# Tracing a nanobody's interface with a MazG domain protein

The starting design was a 118-residue nanobody set against helices of its target, a *Clostridium butyricum* protein containing a putative MazG NTP pyrophosphohydrolase catalytic core domain.

Target: MGFEFKKNDLEIKIAGNVFPIDYNEDFQNRCLEFSKKTMAMAEEIGNSSNDAEAVSKTCKYCKEATNTLLGDEKASEKIFANRQEKLTDCIDVISYIFEEVERYKNTEVNKIKNFAKKHTNSNNPQNRQQKRYGKKNR

Starting design: QVQLQESGGGLVQAGGSLRLSCAASGSTDNIAQAGWYRQAPGKEREFVAAINLRNFEVYADSVKGRFTISRDNAKNTVYLQMNSLKPEDTAVYYCAVLASLLSGNVYWGQGTQVTVSS

Predicted structure:
């Protein structure tokens, strides 16, 4: 029972589904694409002729954005299976994804700070036991 | 009813630094995303950086490592710290704010000129 590499940096769990995420350049590019498209799509949503159209466009965009962020073209289909789409649910899924990513980033920053303090305040060389499995958030 | 005022632009030598500010006034609650865009003469407006309400920052490849976006919620202000400036960074810089995805309201400032001389 030795050391095992993590399969993924984090797993985002939504509505009984698990979406593995690696916090790498590909994921950062998906977040960039999301940010750019969000501004463009806000203008299209604002041009809607009525509230029902605006809600429909917003929910459609949130589902597409979910797929992009999670790197799974079927993610929103899995998440919203067996439920009627509500705008607040669509928006809440996006917010949850960023909450989990931010939690992961904060955990990794704290690991780096603690590692640096140990090696600044200790005469011990780095030992193999300090290369532990990564922690899962939630 | 959000008004945005950019400031901090100007003329700077290559390798220099500038800090742009975007002060928001009006109904500024629950800003979903704030960002910076730029447009050079004869070119299309391009994305520079954005920050969301969870402080997740994204950057265009051309500015990554040189520019830093931040915000101060107490002042309703978004900043762009621009270091190691290059002549290619010369443009009018626009602040943009998305108040809520549901409303679809995007607000733009009037722009601030940044000129980087060789």
């Amino acid at each position: 029972m030795g050391f095992e590499f993590k399969k993924n940096d984090l797993e985002i769990k939504i509505a009984g589904n698990v979406f593995p995420i690696d916090y790498n350049e590909d994921f950062q590019n998906r977040c960039l694409e999301f940010s750019k498209k969000t501004m463009a799509m806000a203008e299209e949503i604002g041009n809607s002729s009525n509230d029902a159209e605006a809600v429909s466009k917003t929910c459609k965009y949130c589902k597409e954005a979910t797929n992009t962020l999670l790197g799974d073209e079927k993610a929103s289909e899995k998440i919203f299976a067996n439920r009627q789409e509500k705008l607040t649910d669509c928006i809440d899924v996006i917010s949850y994804i960023f909450e989990e990513v931010e939690r992961y980033k904060n955990t990794e920053v704290n690991k780096i700070k603690n590692f640096a303090k140990k090696h600044t305040n200790s005469n011990n060389p780095q030992n193999r036991q300090q290369k532990r499995y990564g922690k899962k958030n939630r | 009813q959000v008004q945005l005022q950019e400031s901090g632009g100007g003329l700077v030598q290559a390798g220099g630094s500038l800090r742009l500010s975007c002060a928001a006034s009006g109904s500024t609650d629950n800003i979903a995303q704030a960002g910076w865009y730029r447009q050079a003469p004869g070119k299309e407006r391009e994305f520079v950086a954005a920050i969301n309400l969870r402080n997740f920052e994204v950057y265009a490849d051309s500015v990554k490592g040189r520019f830093t976006i931040s915000r101060d919620n107490a002042k309703n202000t978004v900043y762009l710290q621009m270091n190691s400036l290059k002549p290619e960074d010369t443009a009018v810089y626009y602040c943009a704010v998305l108040a809520s995805l549901l409303s679809g309201n995007v607000y733009w400032g009037q722009g601030t000129q940044v000129t980087v001389s060789s």

Numbering runs sequentially along each chain, not by an antibody scheme. All structures and binding effects here were computed and should not be taken as measurements.

The binder used all three binding loops, CDR1 to CDR3. CDR1 hydrogen-bonded to target Ser35, CDR2 covered a patch around target Cys31 and Phe98, and CDR3 laid hydrophobic side chains on residues including target Met39, Ala42 and Ile45. Framework Phe47 rested against target Leu32 and Lys36. Each mutant was built from and compared with the baseline, the best design up to that point.

## 1. p.Gln33Leu and p.Tyr59Ile

In the model, p.Gln33Leu with p.Tyr59Ile rendered the binder less sticky toward the target. Gln33 in CDR1 had hydrogen-bonded to the backbone of target Ser35, while Tyr59 in CDR2 only grazed target Leu32. Leucine's side chain cannot form that bond, a plausible cost, but the mutant could not be placed reliably.

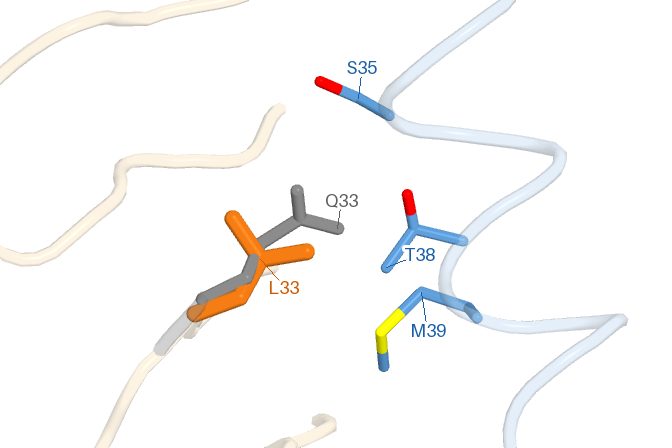
p.Gln33Leu overlaid on the baseline pose, with the old side chain gray, the new one orange and target Ser35, Thr38 and Met39 blue. The close-ups each come from a single predicted structure, whose polar contacts are dashed; the discussion ignores those that don't recur across predictions.

## 2. p.Leu98Arg

Calculations indicated that p.Leu98Arg disfavored complex formation. Leu98 in CDR3 had rested on target Ala42. No dependable pose emerged, though a long, charged arginine probably suited that small nonpolar surface poorly.

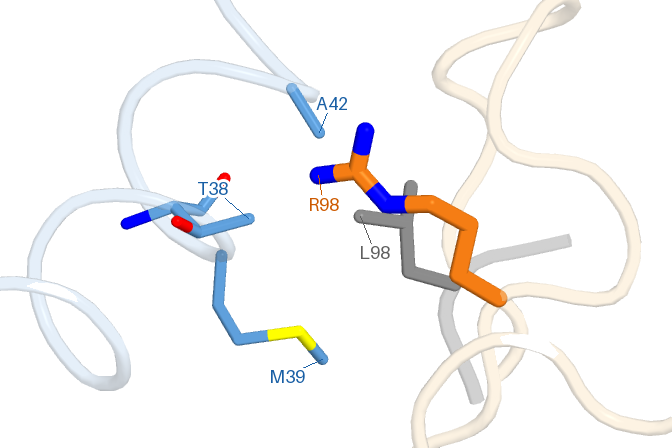
p.Leu98Arg overlaid on the baseline pose, near target Thr38, Met39 and Ala42.

## 3. p.Gln33Arg and p.Leu101Gly

For the p.Gln33Arg and p.Leu101Gly mutant, predicted binding was worse. Gln33 had bonded to target Ser35, and Leu101 in CDR3 had nestled against target Ile45, Thr58 and Tyr61. Glycine offers no side chain for such packing, but the pose was uncertain and either mutation could have been responsible.

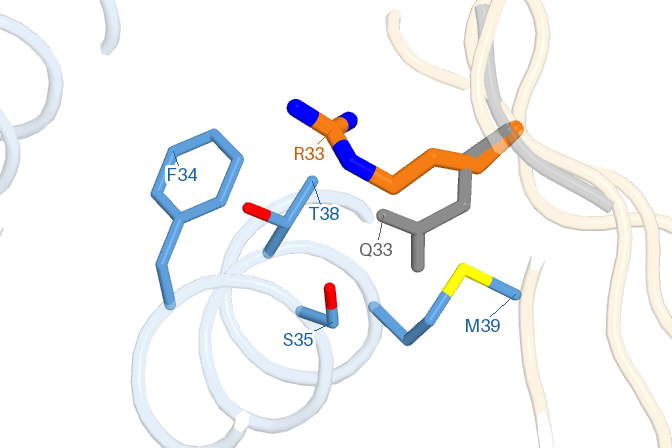
p.Gln33Arg overlaid on the baseline pose, near target Phe34, Ser35 and Met39.

## 4. p.Arg54Gly and p.Val58Tyr

Put simply, p.Arg54Gly with p.Val58Tyr made the modelled binder stick less tightly. In CDR2, Arg54 had formed a salt bridge with target Glu99, and Val58 had touched target Cys31 and Leu32. Lost charge or crowding by tyrosine might explain this, although no reliable structure supported either.

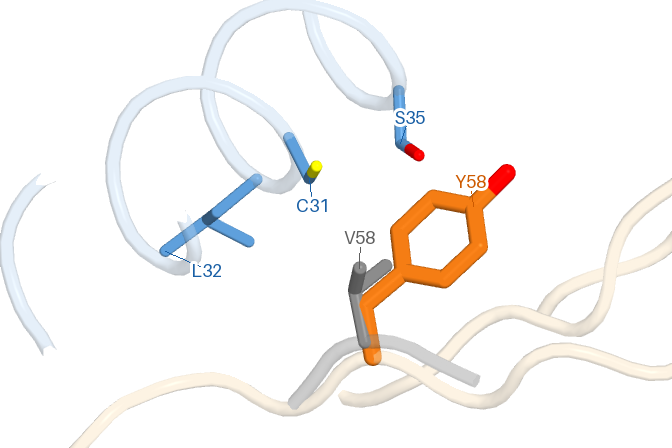
p.Val58Tyr overlaid on the baseline pose, near target Cys31, Leu32 and Ser35.

## 5. p.Arg54Ile and p.Val58Ile

With p.Arg54Ile and p.Val58Ile, the complex was predicted to form less readily. Isoleucine could not reproduce Arg54's pairing with target Glu99, and at position 58 it added bulk where valine had met target Cys31 and Leu32. The new contacts remained unresolved.

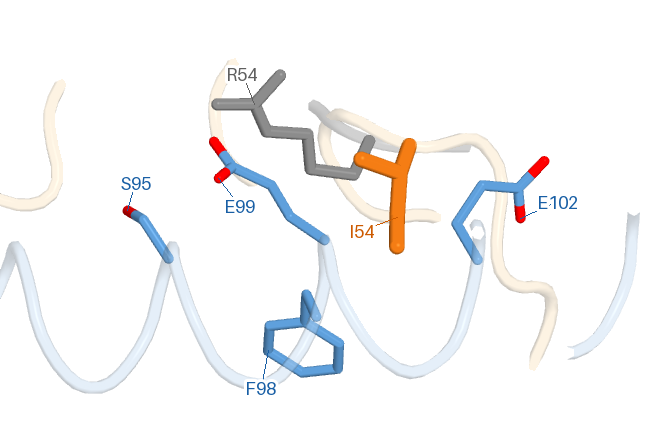
p.Arg54Ile beside target Ser95, Phe98, Glu99 and Glu102.

## 6. p.Arg54Leu and p.Val106Ile

The binder was altered by p.Arg54Leu and p.Val106Ile, and its predicted grip loosened. Arg54 had lain against target Phe98 and Glu99, and Val106 in CDR3 against target Met39. Position 54 again lost its polar group, a suggestive pattern, but the second mutation and an uncertain pose left the cause open.

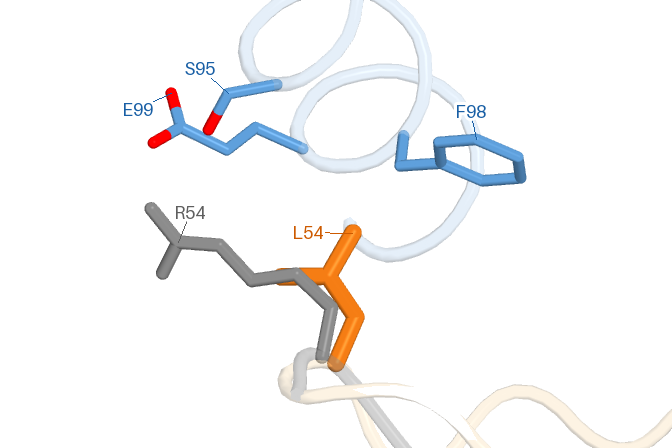
p.Arg54Leu overlaid on the baseline pose, near target Ser95, Phe98 and Glu99.

## 7. p.Asn30Gly and p.Leu101Tyr

As modelled, p.Asn30Gly with p.Leu101Tyr left the binder less sticky. Asn30 in CDR1 had no persistent partner, whereas Leu101 had met target Ile45, Thr58 and Tyr61. Tyrosine may have been too bulky there, or glycine may have loosened CDR1; no trustworthy pose settled the matter.

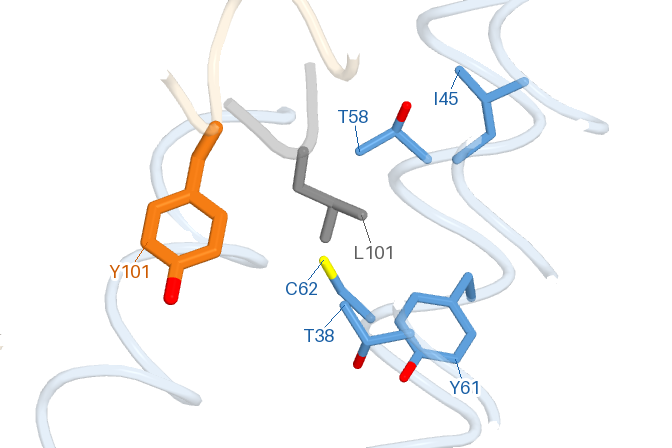
p.Leu101Tyr overlaid on the baseline pose, near target Ile45, Thr58 and Tyr61.

## 8. p.Phe56Thr and p.Gly104Ile

By calculation, p.Phe56Thr with p.Gly104Ile disfavored association. Phe56 in CDR2 had covered target Cys31, Phe98 and Val101, while Gly104 in CDR3 skimmed target Ala42, Glu43, Ile45 and Gly46. One site lost bulk and the other gained it, with no clear pose to separate the effects. The starting design remained the baseline.

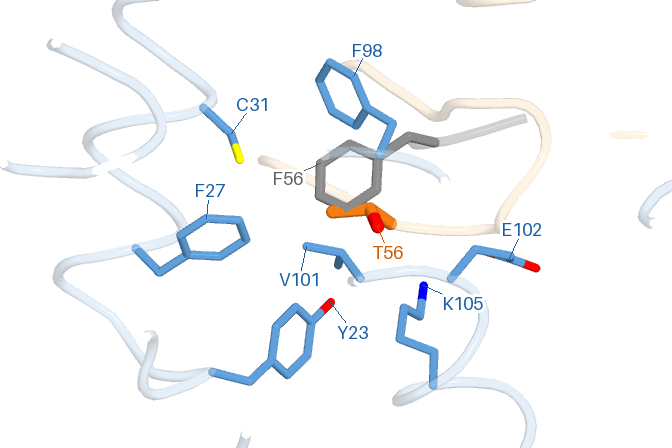
p.Phe56Thr beside target Cys31, Phe98 and Val101.

## 9. p.Gly104Pro

For the p.Gly104Pro mutant, predicted binding was far better. Where glycine had only brushed the helix, proline packed against target Ala42 and Ile45. Its ring adds nonpolar surface and restricts the backbone, so it may have both filled a gap and steadied CDR3.

The pose also shifted. Binder Gln33 gained a further hydrogen bond to target Ser35, and binder Arg54 a salt bridge to target Glu102. Binder Leu101 left target Thr58 and Tyr61 for Ile91. This mutant became the baseline.

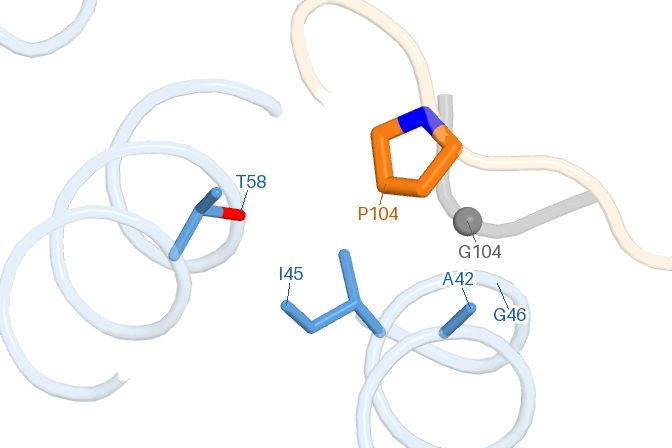
p.Gly104Pro beside target Ala42, Ile45, Gly46 and Thr58.

## 10. p.Arg54Tyr and p.Leu102Glu

Together, p.Arg54Tyr and p.Leu102Glu made the binder stick more tightly in the model. Tyr54 gave up the salt bridge to target Glu102 but kept contact with target Phe98 and Glu99 and hydrogen-bonded to target Ser95. A ring tipped with a hydroxyl plausibly suited this mixed surface.

In CDR3, Leu102 had touched target Leu87 and Ile91; the new glutamate touched target Thr88 and Ile91. Neither mutation could be credited alone, and both were carried forward.

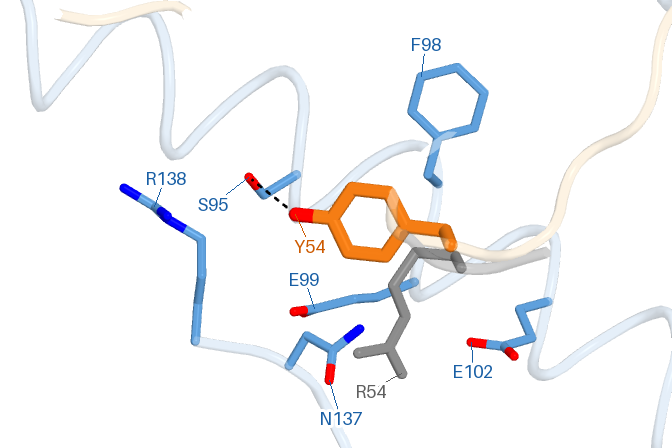
p.Arg54Tyr beside target Ser95, Phe98, Glu99 and Glu102.

## 11. p.Val58Leu

After p.Val58Leu, the computed complex formed far less readily. Both side chains met target Cys31 and Leu32, so the contacts did not explain the drop. Valine's shorter, beta-branched shape may have mattered, and it stayed.

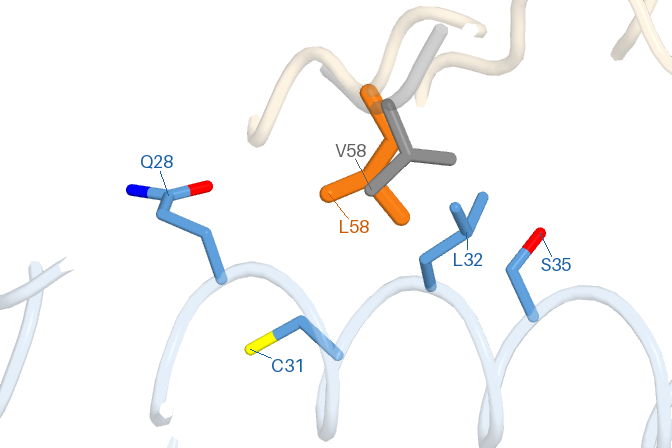
p.Val58Leu beside target Gln28, Cys31, Leu32 and Ser35.

## 12. p.Tyr54Asp and p.Ala96Val

The binder received p.Tyr54Asp and p.Ala96Val, and its expected grip loosened greatly. Tyr54 had lain on target Ser95, Phe98 and Glu99, while Ala96 in CDR3 scarcely reached target Met39. Aspartate lacks the ring and might have repelled target Glu99, but the pose was unreliable and valine may have contributed. Neither was kept.

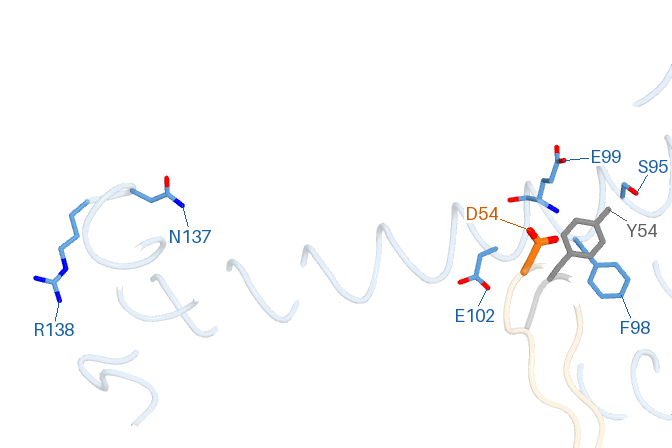
p.Tyr54Asp beside target Ser95, Phe98 and Glu99.

## 13. p.Tyr59Val and p.Pro104Glu

In the prediction, p.Tyr59Val with p.Pro104Glu rendered the binder far less sticky. Tyr59 had only brushed target Leu32, whereas Pro104 had pressed against target Met41, Ala42 and Ile45. Trading a rigid ring for a charge at that nonpolar patch seemed the likelier cause, though no firm pose confirmed it. The baseline stood.

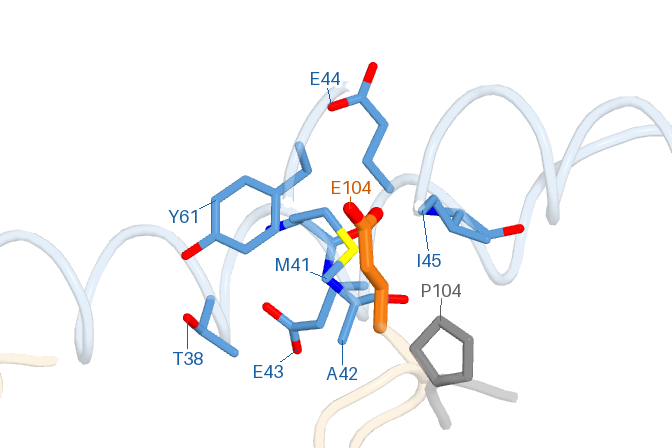
p.Pro104Glu overlaid on the baseline pose, near target Met41, Ala42 and Ile45.

## 14. p.Tyr54Phe

Calculations indicated that p.Tyr54Phe strongly disfavored complex formation. Phenylalanine still lay against target Ser95, Phe98 and Glu99 but lost the hydrogen bond to Ser95, and binder Pro104 lost contact with target Met41. Only the hydroxyl had been removed, suggesting that the ring alone was insufficient. Tyrosine stayed.

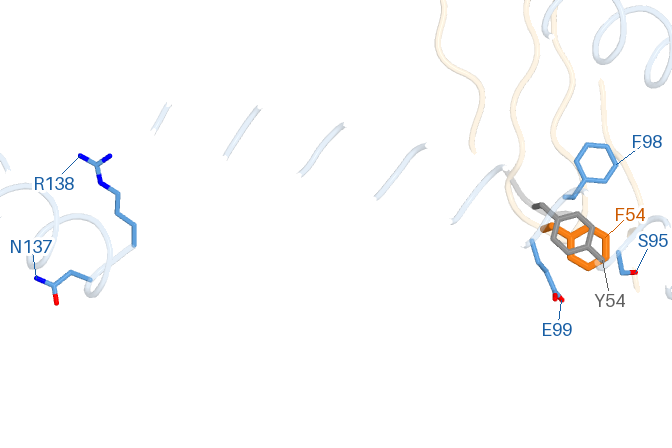
p.Tyr54Phe beside target Ser95, Phe98 and Glu99.

## 15. p.Leu53Pro

For the p.Leu53Pro mutant, computed binding was worse. Neither residue at this CDR2 position held a lasting target contact. Binder Leu98 gained packing against target Thr38, but binder Tyr54 lost its packing against target Ser95, perhaps because proline reshaped the adjacent backbone. Leucine was retained.

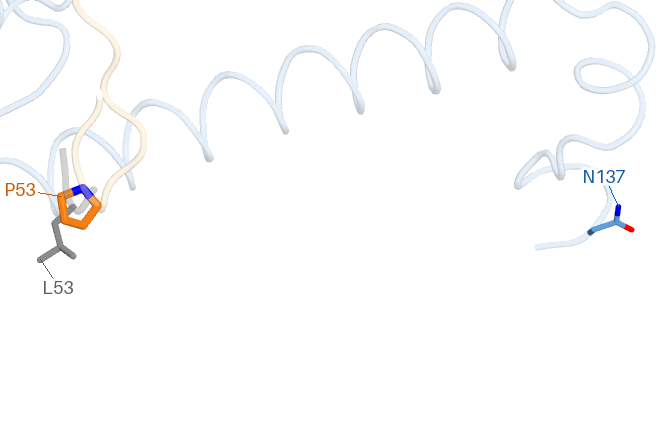
p.Leu53Pro with target Asn137.

## 16. p.Phe56Thr

On its own, p.Phe56Thr made the modelled binder stick more tightly. In this baseline, Phe56 had touched target Phe98, Val101, Glu102 and Lys105; threonine met target Cys31 and Phe98. Binder Asn55 gained a hydrogen bond to target Glu102 and a backbone hydrogen bond with target Lys105, possibly because its smaller neighbor made room.

The mutation was kept. It had fared worse in mutant 8, but with p.Gly104Ile and on a different baseline, so that result had never isolated its effect.

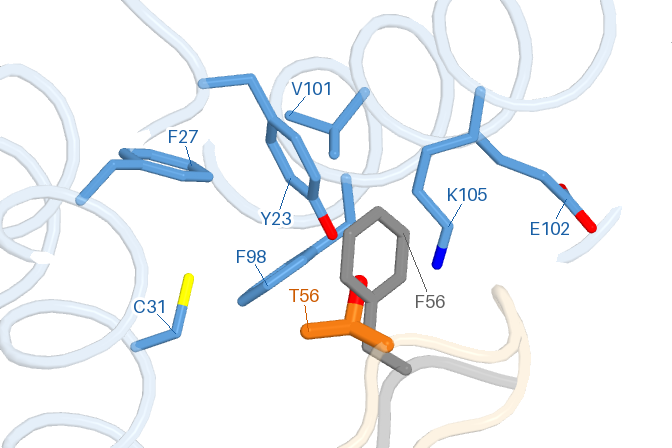
p.Phe56Thr beside target Cys31, Phe98, Glu102 and Lys105.

## What this target wants from a binder

Mutant 16 was the best design, with far better predicted binding than the start. It carried p.Arg54Tyr, p.Phe56Thr, p.Leu102Glu and p.Gly104Pro.

Final design: QVQLQESGGGLVQAGGSLRLSCAASGSTDNIAQAGWYRQAPGKEREFVAAINLYNTEVYADSVKGRFTISRDNAKNTVYLQMNSLKPEDTAVYYCAVLASLESPNVYWGQGTQVTVSS

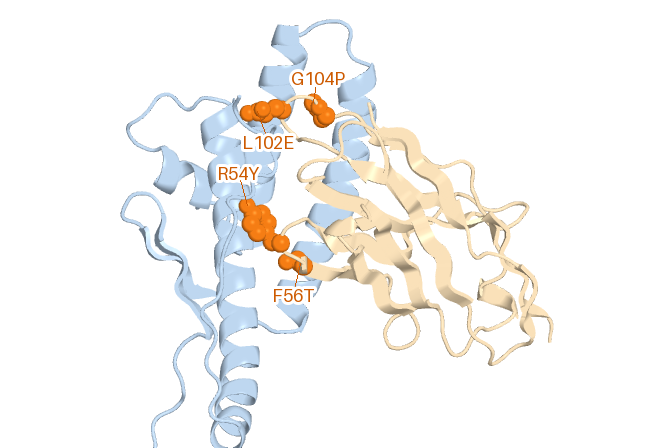
The final complex, with the target pale blue, the binder pale orange and side chains changed from the start as orange spheres.

The predictions favored compact nonpolar packing around target Ala42 and Ile45, notably from proline at binder position 104, alongside Leu98 and Val106. In CDR2, they favored tyrosine at 54, a small threonine at 56 beside hydrogen-bonding Asn55, and valine at 58. Tyr54's hydroxyl appeared important, although its bond to target Ser95 was absent from the final model.

Elsewhere, binder Gln33 hydrogen-bonded to target Ser35, and binder Leu101 and Glu102 met target Ile91. Framework aromatics, never varied, completed the interface: Tyr37 on target Met39, Phe47 on target Leu32 and Lys36, and Trp108 hydrogen-bonded to target Glu43.

Single mutations argued against proline at binder position 53, phenylalanine at 54, leucine at 58 and arginine at 98. More tentatively, since the changes came in pairs, the predictions discouraged replacing binder Gln33 or Leu101, putting glycine or an aliphatic residue at 54, or placing an acid at 54 or 104.